# Substitutions in a minibinder against a Leptonema illini plasmid stabilization protein

The target is a plasmid stabilization system protein from Leptonema illini, possibly a single domain of it.

Target sequence: MKRYKFGEHARQELILTTKGYRAISASLSRRFVKEFQATLSTIRQFPEIGVQSYGGAQKFHLDVFKYTIVYIVLDDIVHIVAVAPQRKKPGYWKDRLRNIHQ

Starting design: MSLEELVKELVRALGRIVYNPRNNGDDIKEAKRLVKEIRKARQKSDDDKELIKELKKIVDFLERVYERRYGKPNPDFEFFKKILK

All structures are modelled, and all effects on binding are predicted from them rather than measured.

The 85-residue binder meets the target through helices 1 and 3. Its V7, V11, L51, E54 and I58 gather around target F46, while K8 and R12 lie against target E48. Binder Y19, F61 and L62 touch target F60, on a strand, and V65, R68 and R69 reach target H61, D63 and V64. Substitutions always refer to the binder.

## The strand edge at target H61

Carrying Y19L and R69Q, the first candidate is predicted to attach less firmly than the starting design. Y19, on helix 1, lies against target V51, F60 and H61 and hydrogen-bonds to the H61 backbone. R69, on helix 3, also bonds to H61. Leucine cannot make such a side-chain bond and glutamine has less reach, but the candidate has no reliable placement, so these explanations are tentative.

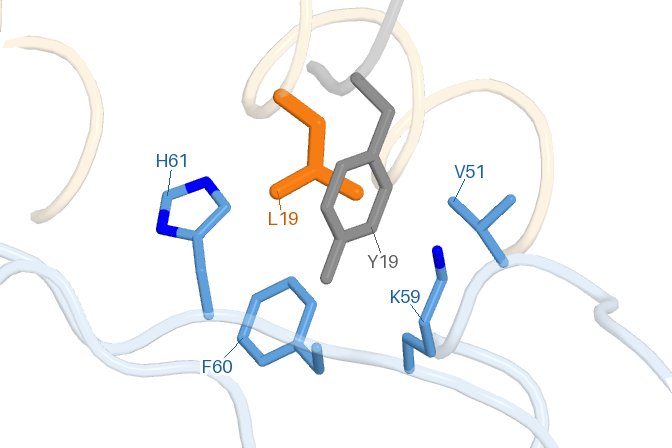
Y19L beside target V51, K59, F60 and H61, with the old side chain gray, the new one orange and target residues blue. The close-ups each come from a single predicted structure, whose polar contacts are dashed; the text counts only contacts that most of the models share.

R69V alone appears to impair predicted binding. Its position on the target is also uncertain, but short, nonpolar valine cannot reproduce arginine's hydrogen bond to target H61.

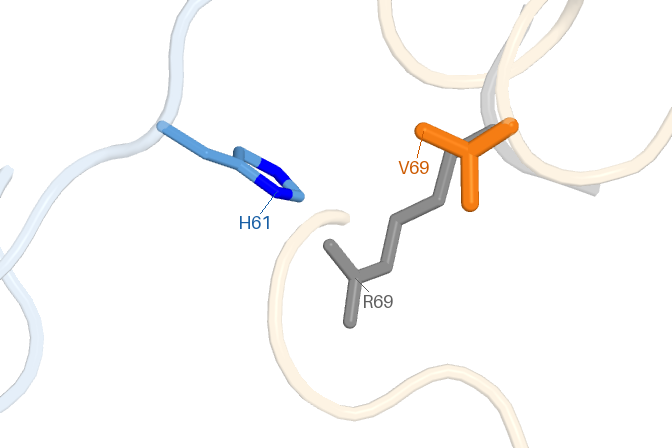
R69V beside target H61.

## Around target F46, E48 and F60

V11E renders the modelled binder less sticky toward the target. V11 nestles among target F46, E48 and I49. No dependable arrangement emerges, but glutamate would plausibly put a charge against two hydrophobic side chains and beside another acid.

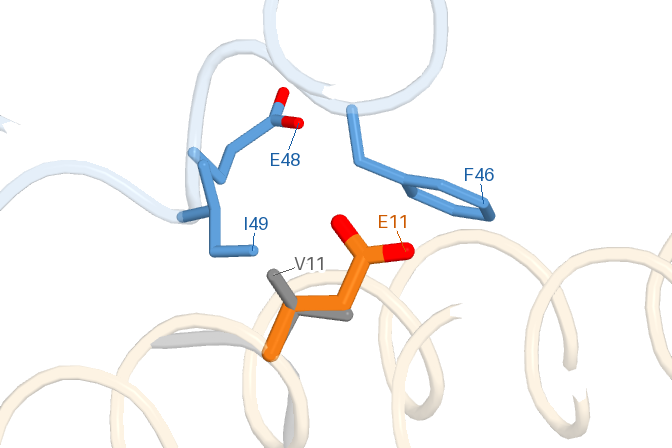
V11E, overlaid on the earlier design's pose, with target F46, E48 and I49.

The likely effect of K8E with F61M is that binding gets weaker. K8E reverses the charge that forms a salt bridge with target E48, and F61M removes the aromatic ring resting on target F60. Either could matter, and the complex is too uncertain to tell.

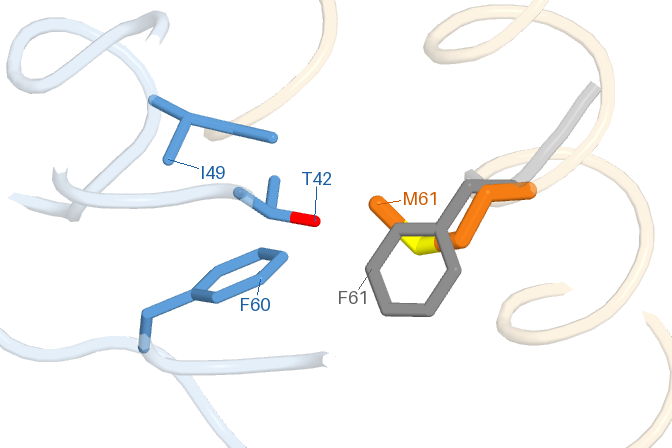
F61M among target T42, I49 and F60.

With E54W, interaction with the target is expected to be disfavoured. E54, on helix 3, lies against target Q45 and F46. The bulky indole may fit poorly there, although the model settles on no clear geometry.

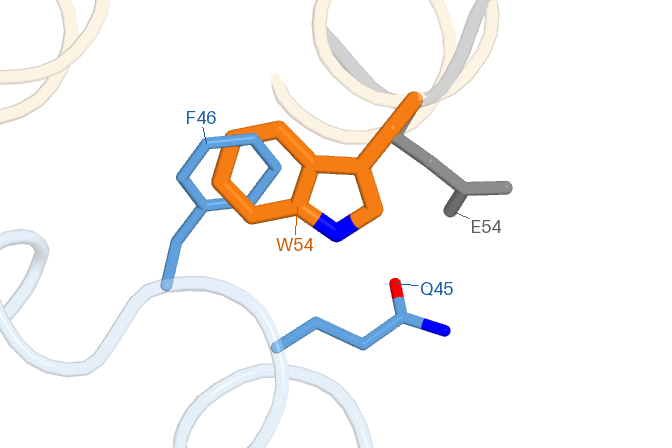
W54 of the E54W variant, overlaid on the earlier design's pose, with target Q45 and F46.

The model suggests that K56R with I58L leaves affinity far higher than before, and this becomes the best design so far. Position 56 has no persistent target contact in either form. L58 keeps isoleucine's contacts with target F46 and I49 but leaves T42, and the K8 salt bridge disappears. Leucine's greater helix propensity might help, but the contacts do not explain the gain, and neither substitution is tested alone.

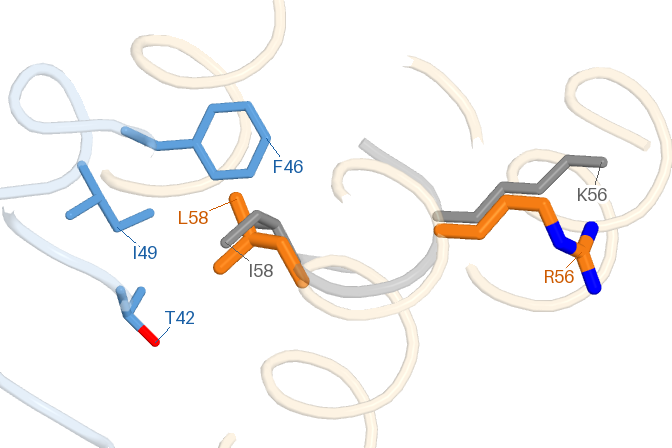
The I58L and K56R candidate, with target T42, F46 and I49.

## Helix 3, from target I49 to D63

Carrying L62Y and R68V, the binder is predicted to attach much less firmly than the best design so far. Binder L62 rests on target I49, where tyrosine may be too large, and valine cannot keep R68's salt bridge to target D63. How this candidate would sit remains unresolved.

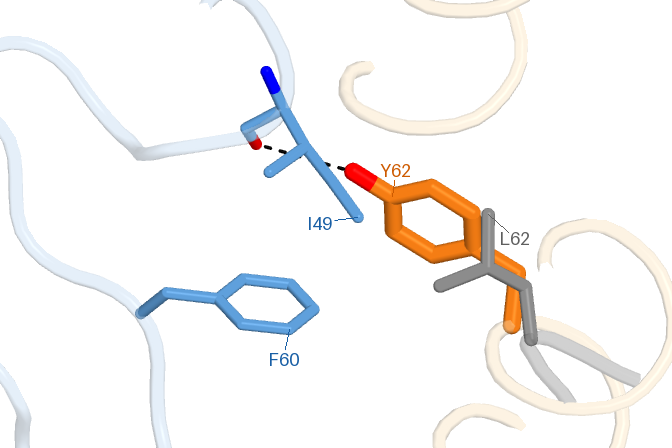
L62Y beside target I49 and F60.

L58S with V65F appears to impair modelled binding. Whereas V65 only grazes target D63, F65 spreads over target F60, H61, L62 and D63, and binder F61 gains target A38 and T42. S58 keeps target F46 but loses I49. A small polar residue on that hydrophobic patch may cost more than the added packing returns.

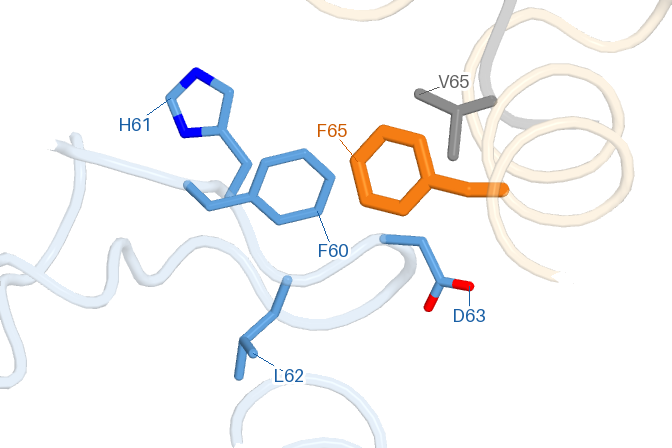
V65F with target F60, H61, L62 and D63.

F61Y renders the binder much stickier in the prediction and is carried forward alongside R56 and L58. The ring touches target F60 and D63 both before and after. Elsewhere, Y19 gains a hydrogen bond to target K59, and R69 settles against target H61 and bonds to the backbone of target L62. Y19 leaves target F60, and E54 leaves Q45. The benefit may come from this reseating, since the new hydroxyl shows no hydrogen bond to the target.

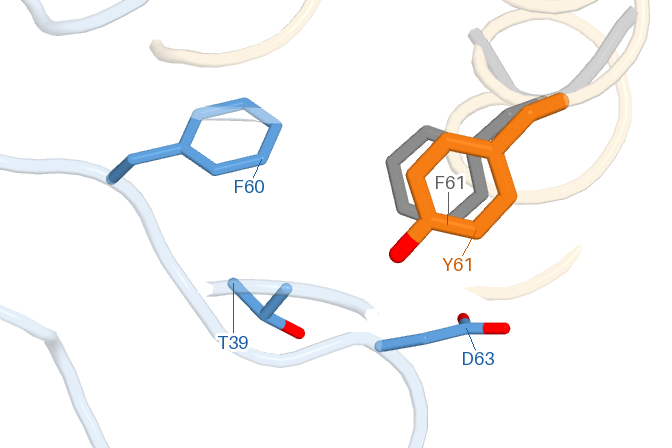
F61Y with target T39, F60 and D63.

The likely effect of L58R with V65L is that binding gets much weaker. No trustworthy complex results. Arginine would bring a long, charged side chain to hydrophobic target F46 and I49, a plausible penalty, though the larger leucine beside target D63 could contribute.

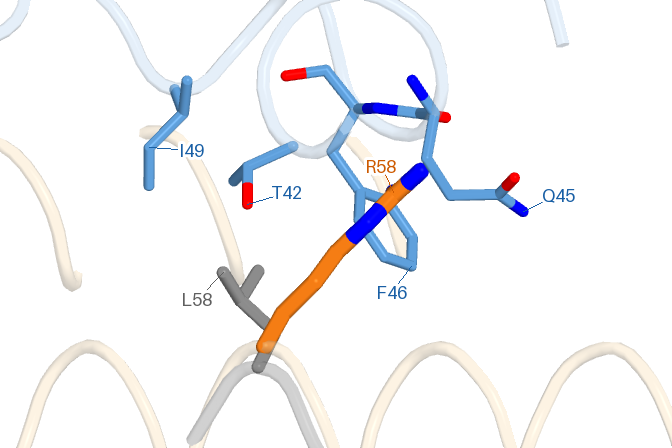
L58R, overlaid on the earlier design's pose, with target T42, Q45, F46 and I49.

With V65E and R69L, the computed interaction is strongly disfavoured. E65 hydrogen-bonds to target H61 but brings its negative charge close to target D63. L69 gives up arginine's contacts with target H61 and L62, and Y19 loses its bond to target K59. Repulsion and lost anchoring probably outweigh the new bond.

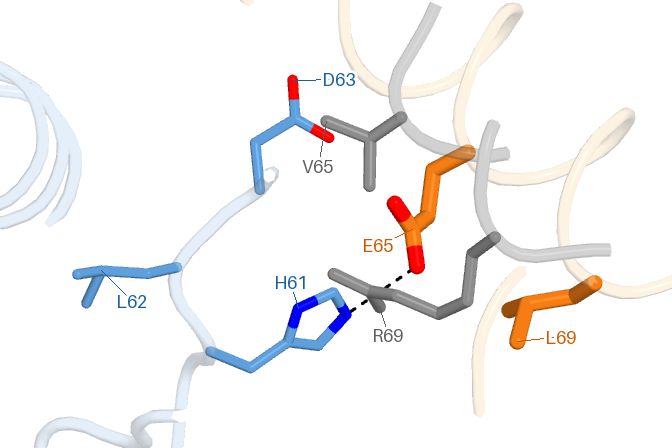
V65E and R69L with target H61, L62 and D63.

The model suggests that L55W with R69V leaves affinity far lower. W55 rests on target F46, which L55 only brushes. Binder Y61 gains a bond to the target H61 backbone, and binder R64 a salt bridge to target D63. However, V69 falls out of contact and V7 leaves target F46. The loss agrees with the earlier result for R69V alone, though W55 may add to it.

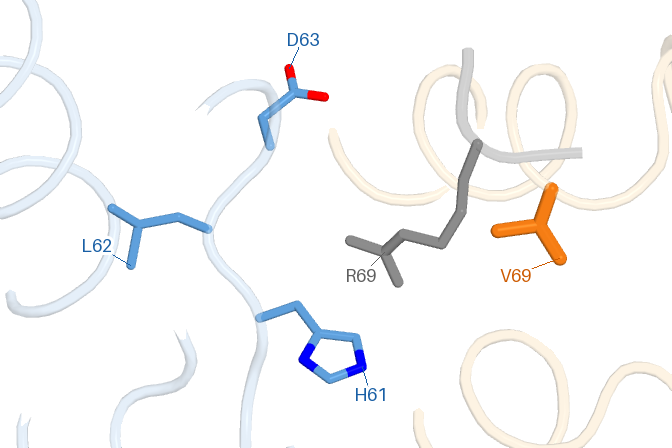
R69V near target H61, L62 and D63.

Carrying E54L and R69V, the binder is expected to attach less firmly. L54 touches target F46 much as glutamate does, and R68 gains target V64. V7 again leaves target F46, and V69 again lacks arginine's contacts. Any benefit from a nonpolar residue at 54 may be masked by the change at 69.

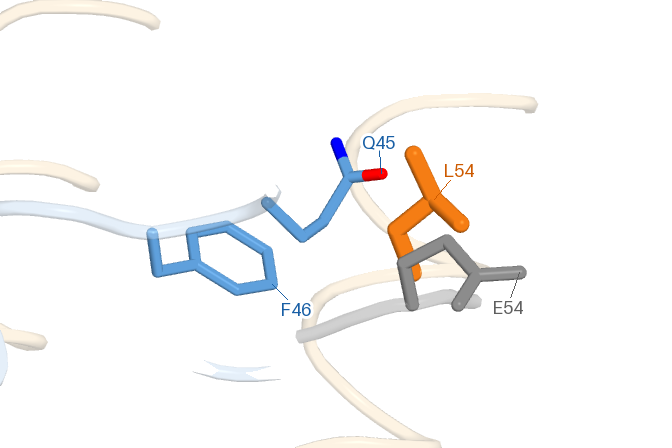
E54L beside target Q45 and F46.

S2T with V65S appears to improve predicted binding, and both substitutions join the best design so far. Position 2, in a loop, stays clear of the target. S65 replaces valine's packing on target D63 with a hydrogen bond, which suits a carboxylate and is the more obvious, though unisolated, explanation. Y61 gains target T42, Y19 regains F60, and R69 bonds to the H61 backbone. Meanwhile, V7 leaves target F46, L58 leaves I49, and Y19 loses its bond to K59.

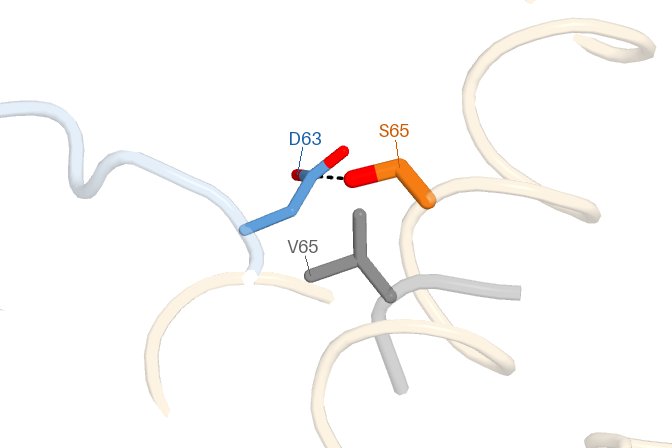
V65S beside target D63.

L58V with R68K renders the modelled binder far less sticky. V58 still touches target F46. K68 touches target D63 but loses the salt bridge, and R69 loses its bond to the target H61 backbone. Lysine may be a poor stand-in for arginine's broad guanidinium group, and β-branched valine may suit the helix less well than leucine.

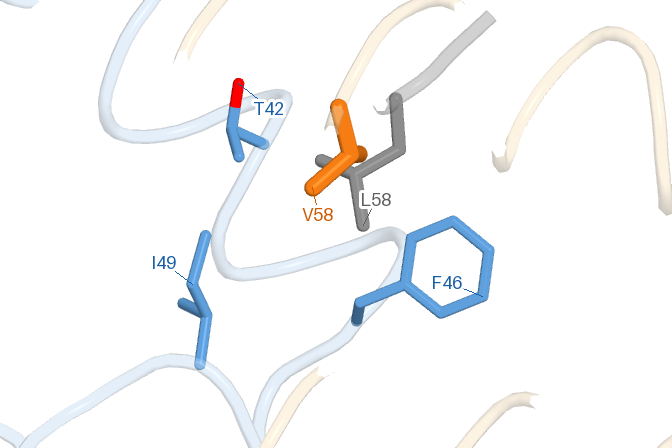
L58V with target T42, F46 and I49.

## The rings at binder positions 19 and 61

The likely effect of Y19H with Y61F is that binding gets neither stronger nor weaker, and the pair is not retained. H19 keeps target V51, F60 and H61, loses K59 and hydrogen-bonds to the H61 backbone. F61 touches target T42 as tyrosine does. Either the hydroxyl at 61 matters less in this background or H19 offsets its removal.

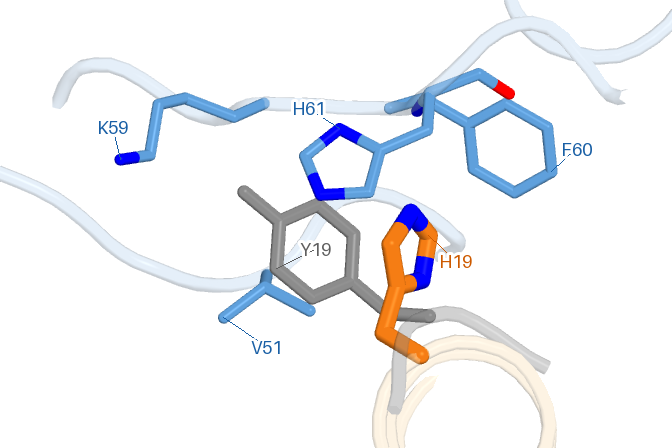
Y19H with target V51, K59, F60 and H61.

With Y61T, interaction with the target is predicted to be strongly disfavoured. Threonine loses tyrosine's contact with target T42 and finds no other lasting partner. R69 also leaves target H61, and Y19 leaves K59. A hydroxyl alone seems insufficient, and the ring probably helps seat the neighbouring contacts.

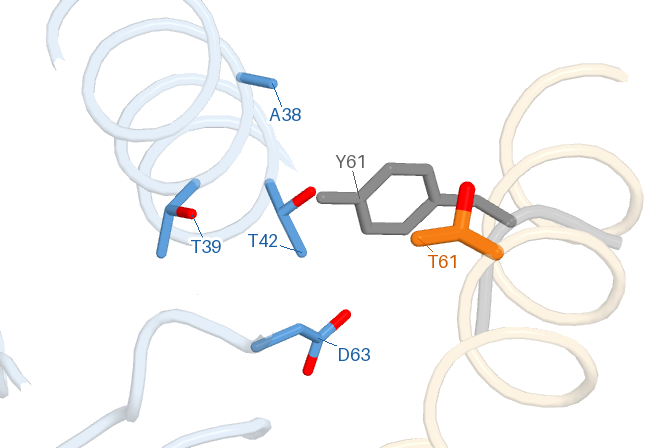
Y61T with target A38, T39, T42 and D63.

## The resulting interface

The best design overall carries S2T, K56R, I58L, F61Y and V65S. It is predicted to bind far better than the starting design, and its interface is modelled with confidence.

Final design: MTLEELVKELVRALGRIVYNPRNNGDDIKEAKRLVKEIRKARQKSDDDKELIKELRKLVDYLERSYERRYGKPNPDFEFFKKILK

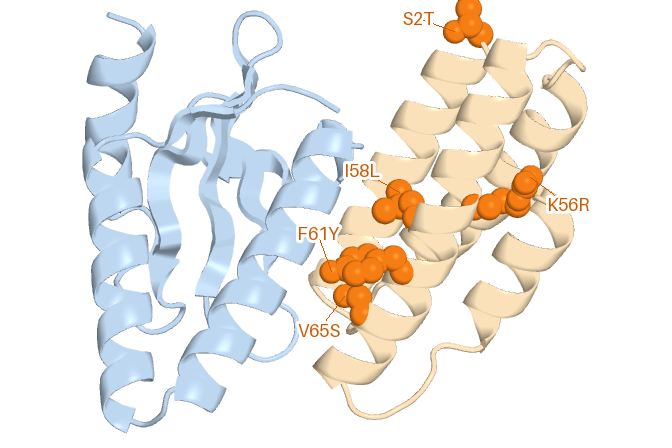
The final complex, with the target pale blue, the binder pale orange and side chains that differ from the start as orange spheres.

At target F46 and I49, the predictions favour medium-sized aliphatic side chains: binder V11, L58 and L62. They disfavour glutamate at 11 and tryptophan at 54. Candidates with serine, arginine or valine at 58, or tyrosine at 62, also fare worse, though each has a second substitution.

Aromatic rings are favoured at 61, beside target T42, and at 19, over target V51, F60 and H61. Tyrosine serves at both, and histidine at 19 with phenylalanine at 61 does about as well.

Around target H61 and D63, the predictions favour hydrogen-bond donors and positive charge. S65 bonds to D63, R68 and R69 form salt bridges with it, and R69 also holds the H61 backbone. They argue against an acid at 65 and against replacing either arginine, most consistently R69.